# Reading a minibinder's interface with ThiS, one edit at a time

The starting design is a helical minibinder of 90 residues, modeled against the sulfur carrier protein ThiS from Bacillota.

Target sequence: MLKVNGKDRMFTAGKTVMDLLREMKYPAERVAVERNGDIVPKRCFSEVCLEDGDTIEVVSFVGGG

Starting design: PSPKTILIEKLLIEVLLTLYLNPESDPKEGQKLIDKFEKAAKKFKEMVKGSPDPYDQRILRQLKMAEKLAPWWHKVQKELKLRQLQHHHQ

The two are predicted to dock like this:
Amino acid sequence: MLKVNGKDRMFTAGKTVMDLLREMKYPAERVAVERNGDIVPKRCFSEVCLEDGDTIEVVSFVGGG
Amino acid sequence: PSPKTILIEKLLIEVLLTLYLNPESDPKEGQKLIDKFEKAAKKFKEMVKGSPDPYDQRILRQLKMAEKLAPWWHKVQKELKLRQLQHHHQ
Repeated sequence: MLKVNGKDRMFTAGKTVMDLLREMKYPAERVAVERNGDIVPKRCFSEVCLEDGDTIEVVSFVGGG
Repeated sequence: PSPKTILIEKLLIEVLLTLYLNPESDPKEGQKLIDKFEKAAKKFKEMVKGSPDPYDQRILRQLKMAEKLAPWWHKVQKELKLRQLQHHHQ
């Protein structure tokens, strides 16, 4: 199980942070991501693999109205 | 939204654009932004204490993440200085 923004989510081996963002429909250019208390740099989204028990926080930046 | 709500939202945007998207930015300007953001965030949290307003709750959620950007950014800045001292780029 993952915990994403405080909610439980199914863990699937082999998925990256980028895969999670796509499933959640977050545009990668407008989000900041933290994994287990550590900020994940944008350039690492496709390289960082999720692990069972991970805690993920995603904050989307919503510009202008 | 109130002027104070607009201010903290603008600062949140600046934090993300400056520190997260451009972590190699000027250390002095980055630190000024962190200081300004943290002061505004503290005032905002006091202002909206106990508020059920959806706008206030959304901003509080975003502030929680943005406050972790400061230590992360300092870590990135420290790594950049170490790389410069080592001169390993070949």

The binder presents its first and third helices to the target. From helix 1, I13 and L16 rest against the target's loop residue F61, and L16 also meets target A32. Binder Y20 lies among target A32, I39, V40 and F45, and hydrogen-bonds to the backbone of V33 and V40.

From helix 3, M65 covers the target's strand residues A32, V33, E34 and V59. Binder R61 meets target N5, binder Q62 touches V59, and binder K68 forms a salt bridge with E34. The binder's M65, K68, L69 and W72 all gather around target I39.

Every structure here is computed, and every statement about binding is a prediction drawn from a modeled interface, not a measurement. Each mutant is made from the best design so far, called the template, and compared with it.

## Helices 1 and 2

In the I13M mutant, predicted recognition of the target is about equal to the template's. Methionine leans on target F61 as isoleucine does, and binder L21 also comes into contact with that ring. Either hydrophobic side chain seems to serve, and the template keeps I13.

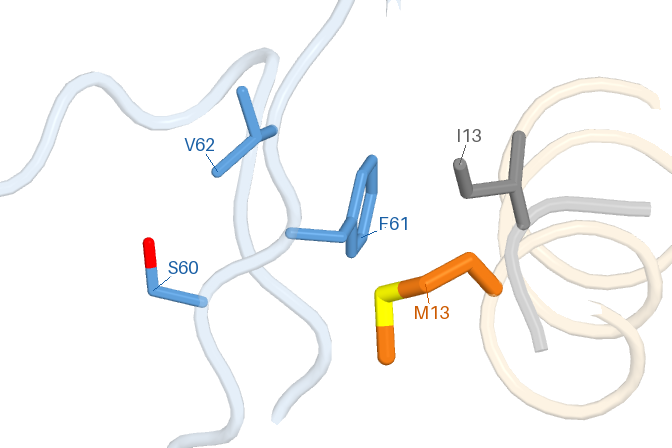
I13M beside target S60, F61 and V62, with the old side chain in gray, the new one in orange and target residues in blue. Dashes in these pictures mark polar contacts in a single prediction; the description keeps to bonds found in a majority of the models.

As far as modeled binding goes, E46K is neutral. The edit reverses a charge on helix 2, but neither side chain makes lasting contact with the target, which probably explains the indifference. E46 stays.

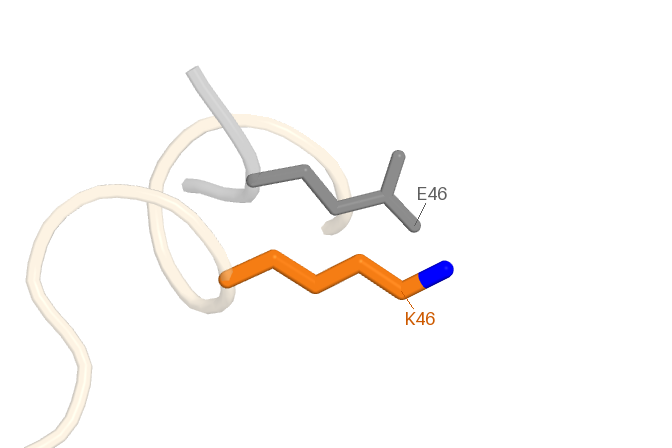
E46K, with no target residue near enough to draw.

## Helix 3 beside target E34 and I39

Introduced into the template, K68R produces essentially no change in predicted binding. Arginine preserves the salt bridge to target E34 and the contact with I39, and it reaches on to the target's G37, where it hydrogen-bonds to the backbone. An added hydrogen bond need not pay, since polar groups give up water to form one. The template retains K68.

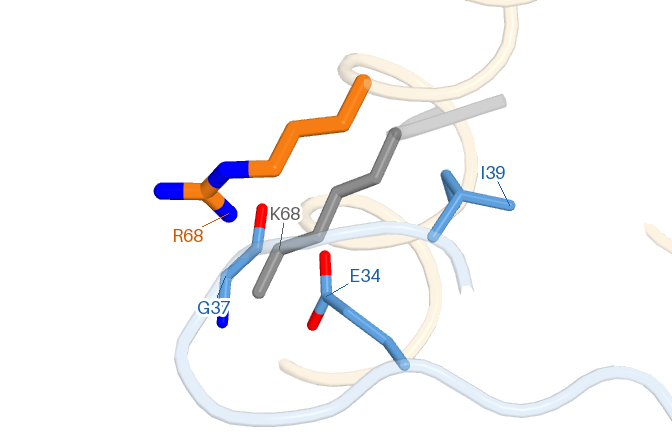
K68R with target E34, G37 and I39.

In the L69I mutant, predicted recognition is greatly improved over the template. The local contacts do not explain this: leucine sits against target I39, whereas isoleucine only grazes A32 and I39.

The surroundings shift, however. Binder L12 now meets target F61, binder L16 reaches R30, and binder L21 reaches K42. Meanwhile, binder I13 leaves F61 and binder M65 leaves I39. Isoleucine branches closer to the backbone than leucine, and that shape may let the helices settle differently on the target. L69I is carried into the template.

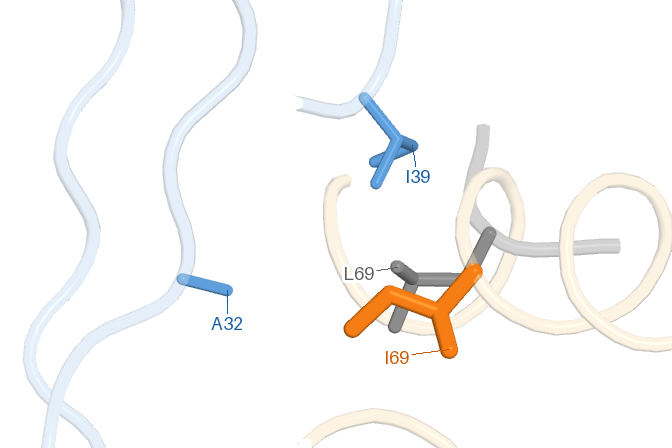
L69I with target A32 and I39.

## Positions off the contact surface

For predicted binding, L85Q is neutral. This binder loop position has no persistent target partner as either hydrophobic leucine or polar glutamine, so its polarity appears to matter little. The edit is not kept.

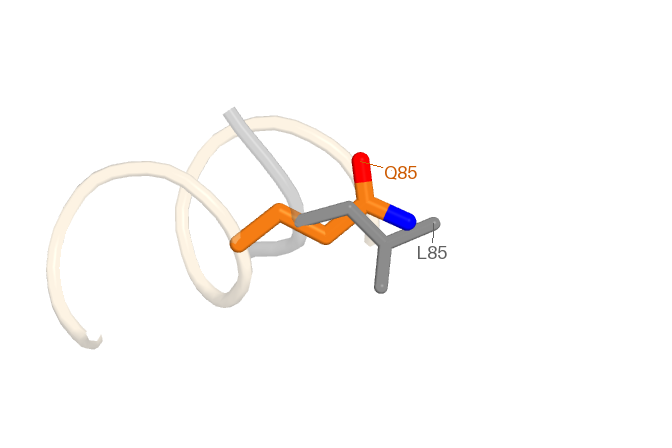
L85Q, with no target residue within drawing range.

Added to the template, A70V produces a gain in computed binding. Neither alanine nor valine at this helix 3 position holds a contact with the target, so the contacts offer no explanation. The larger side chain might adjust packing within the binder next to I69, but that is conjecture. The template now carries L69I+A70V.

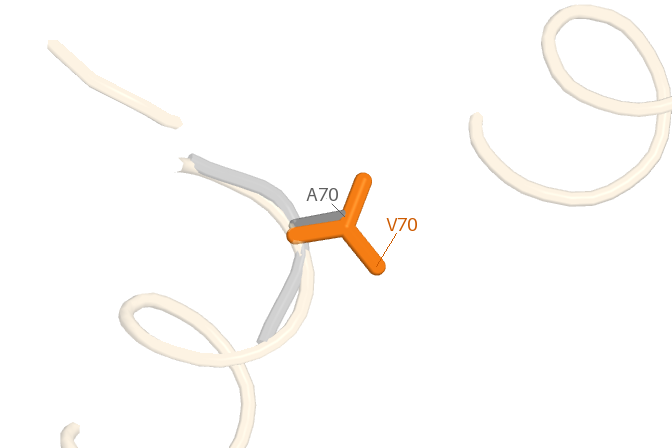
A70V, with no target residue close enough to show.

The K4L mutant is expected to recognize the target about as well as the template does. Near the start of helix 1, neither lysine nor leucine engages the target consistently, so the new hydrophobic surface presumably has nothing there to cover. K4 remains.

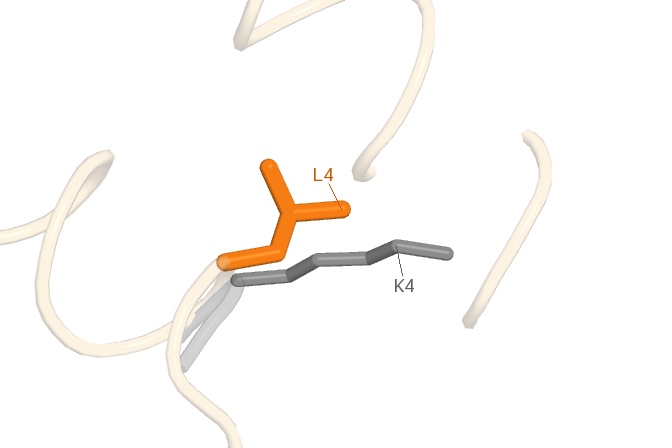
K4L, with no target residue near enough to appear.

## Helix 3 against the target's I39 and P41 loop

As far as modeled binding goes, W72I is strongly detrimental. In the current template, the binder's tryptophan spans target I39 and P41, while isoleucine reaches only I39. Binder M65 also loses target E57, although binder K68 picks up I39. A small branched side chain seems a poor substitute for the broad ring, and W72 stays.

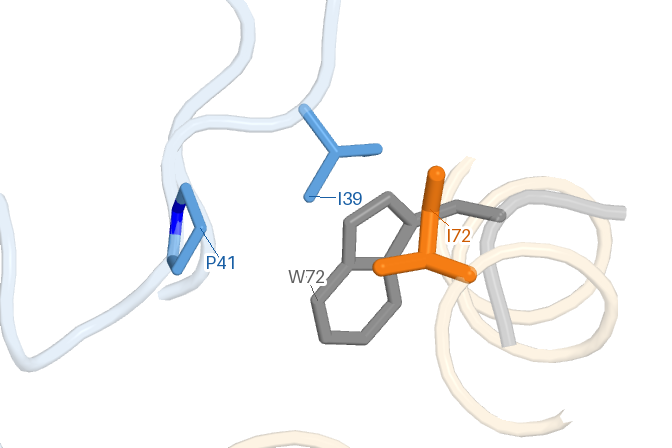
W72I with target I39 and P41.

Placed in the template, W72F produces no clear change in predicted binding. Phenylalanine touches both target I39 and P41, while binder L21 gains target E29 and binder K68 gains I39. A single aromatic ring appears sufficient here, but it brings no evident advantage, so the template is unchanged.

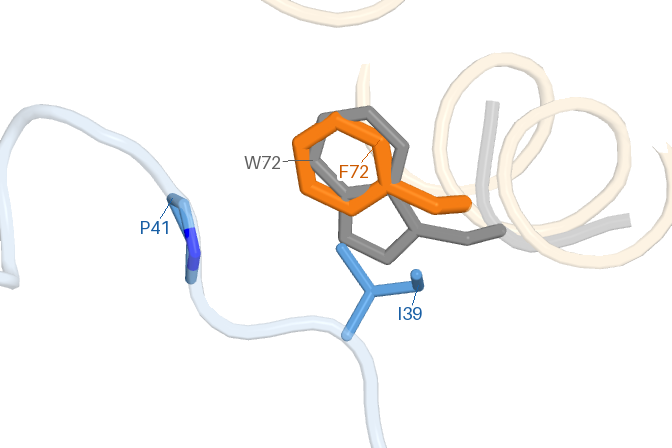
W72F with target I39 and P41.

In the W72L mutant, computed recognition is far poorer than in the template. Leucine still touches target I39 and P41, and new contacts form between binder L21 and target E29, and between binder M65 and target I39. The list of partners therefore does not account for the loss. Taken with the isoleucine and phenylalanine mutants, it suggests that this loop prefers a flat aromatic face, a common partner for proline. W72 is retained.

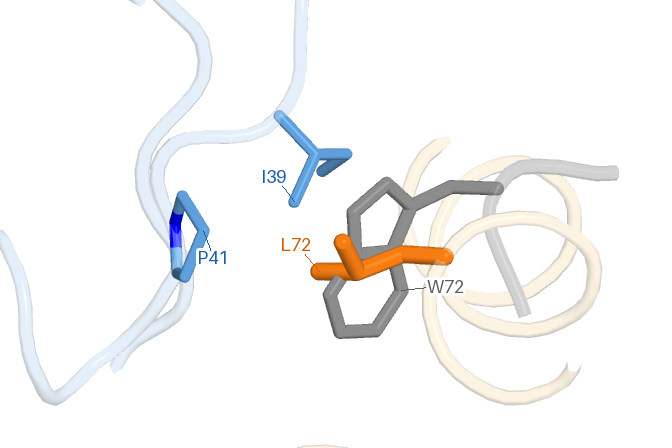
W72L with target I39 and P41.

## The target's strands around A32

For predicted binding, M65F is highly detrimental. The template's methionine lies across target A32, V33, E34, E57, V59 and F61. Phenylalanine keeps most of these partners but trades F61 for I39, and binder L12 loses its hold on F61 too. A flexible chain probably follows this surface in a way that a rigid ring cannot. The template keeps M65.

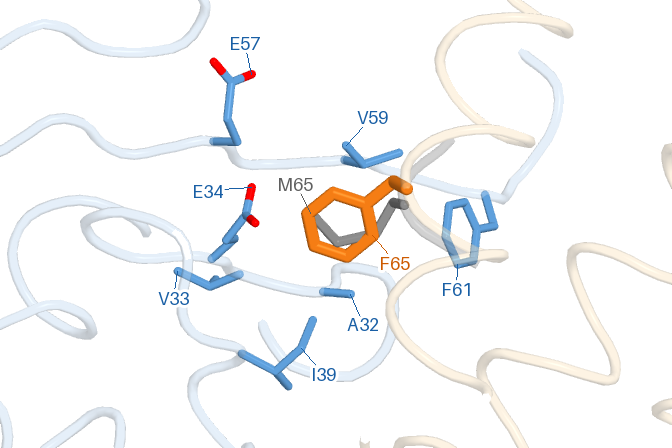
M65F among target A32, V33, E34, I39, E57, V59 and F61.

Introduced into the template, L16F produces a gain in predicted binding. At this helix 1 position, leucine touches target R30 and F61. Phenylalanine holds both and extends to E29, V31, A32 and V62. Nearby, binder Y20 exchanges target F45 for P41, and binder I69 settles against target I39.

The ring plausibly fills space that leucine leaves open between the target's strand and its neighboring loops. L16F is adopted, making the template L16F+L69I+A70V.

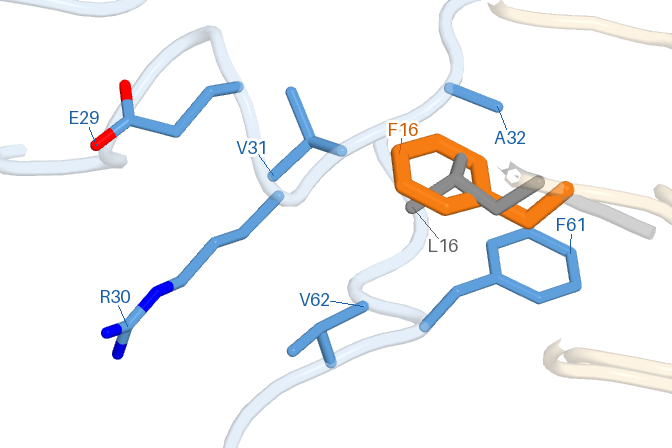
L16F among target E29, R30, V31, A32, F61 and V62.

## Helix 1 beside target V33 and V40

In the Y20V mutant, predicted recognition is poorer than in the template. Tyrosine nestles against target A32, I39, V40 and P41 and hydrogen-bonds to the backbone of V33 and V40. Valine sustains no target contact, apparently being too short. Binder L21 also loses target K42 and binder W72 loses P41, though binder I69 gains target F61. Because the ring and the hydroxyl go together, this mutant alone cannot tell us which matters. Y20 stays.

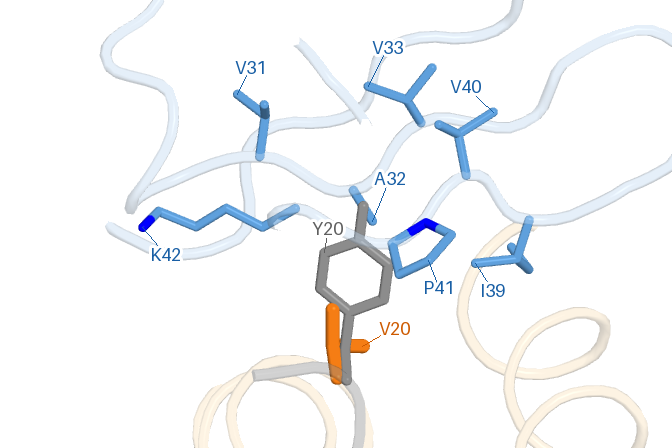
Y20V with target V31, A32, V33, I39, V40, P41 and K42.

As far as computed binding goes, Y20F is neutral. The backbone hydrogen bonds disappear with the hydroxyl, but the ring stays against target A32, I39 and P41, giving up V40 and reaching K42 and F45. Binder A66 loses contact with target F61. Set beside the valine result, this suggests that the ring does much of the work, with the hydrogen bonds either dispensable or offset by new packing. The template keeps tyrosine.

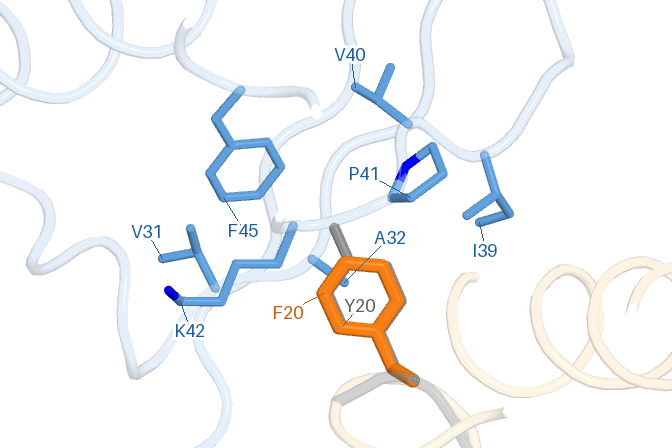
Y20F with target V31, A32, I39, V40, P41, K42 and F45.

## Helix 3 and the target's flanking loops

Added to the template, A66F produces a large loss in predicted binding. Both alanine and phenylalanine touch target F61, so the contacts leave the cause open. There may be room only for a small side chain, with a ring crowding the target loop or the binder's own helices. A66 is retained.

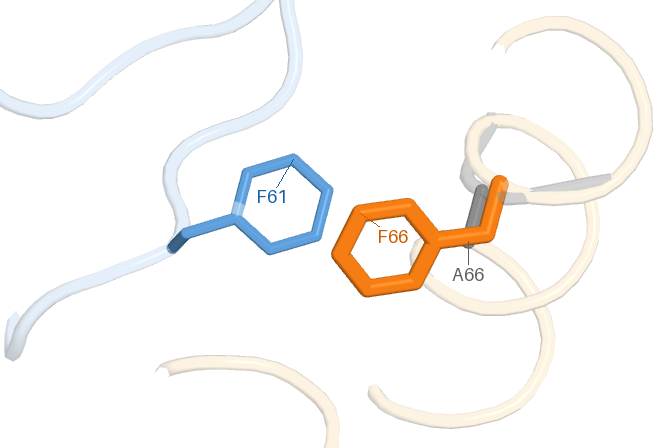
A66F with target F61.

In the W72Y mutant, modeled recognition roughly matches the template's. Tyrosine covers target I39 and P41 just as tryptophan does, consistent with a site that accepts different aromatic rings. The template keeps W72.

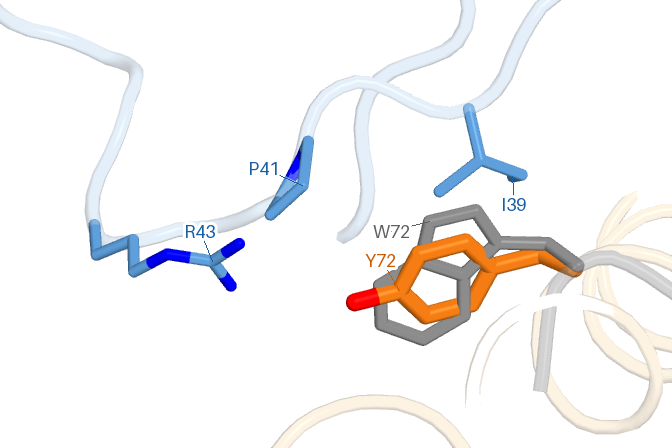
W72Y with target I39, P41 and R43.

## The interface as a whole

The best design of the series is L16F+L69I+A70V. It is predicted to bind far better than the starting design, and its interface is modeled with confidence.

Final design: PSPKTILIEKLLIEVFLTLYLNPESDPKEGQKLIDKFEKAAKKFKEMVKGSPDPYDQRILRQLKMAEKIVPWWHKVQKELKLRQLQHHHQ

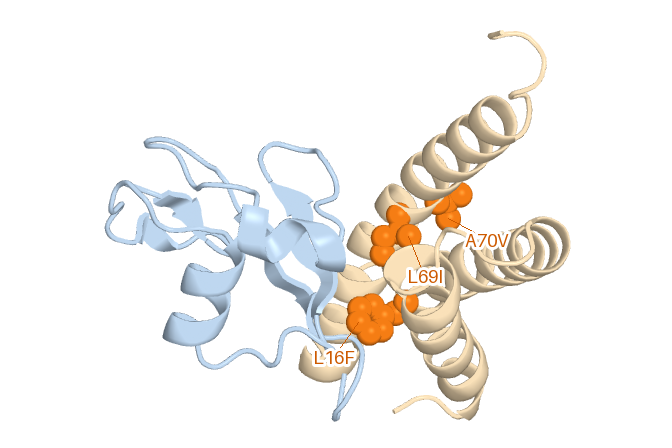
The whole final complex, with the target in pale blue, the binder in pale orange and the side chains changed by L16F+L69I+A70V as orange spheres.

The predictions favor a largely hydrophobic binder face laid over the target's strands and adjoining loops. On helix 1, they favor phenylalanine at 16, spanning from target R30 and A32 to F61, and tyrosine or phenylalanine at 20, beside target I39 and P41.

On helix 3, they favor flexible methionine at 65, small alanine at 66, isoleucine at 69 and an aromatic ring at 72. Either lysine or arginine at 68 can pair with target E34. Valine is preferred to alanine at 70, despite having no lasting target contact.

The changes to avoid, according to these models, are phenylalanine at binder positions 65 or 66, shortening 20 to valine, and replacing the ring at 72 with leucine or isoleucine. All of these side chains are hydrophobic, so ThiS appears to need a matching size and shape at each site as well as a nonpolar surface.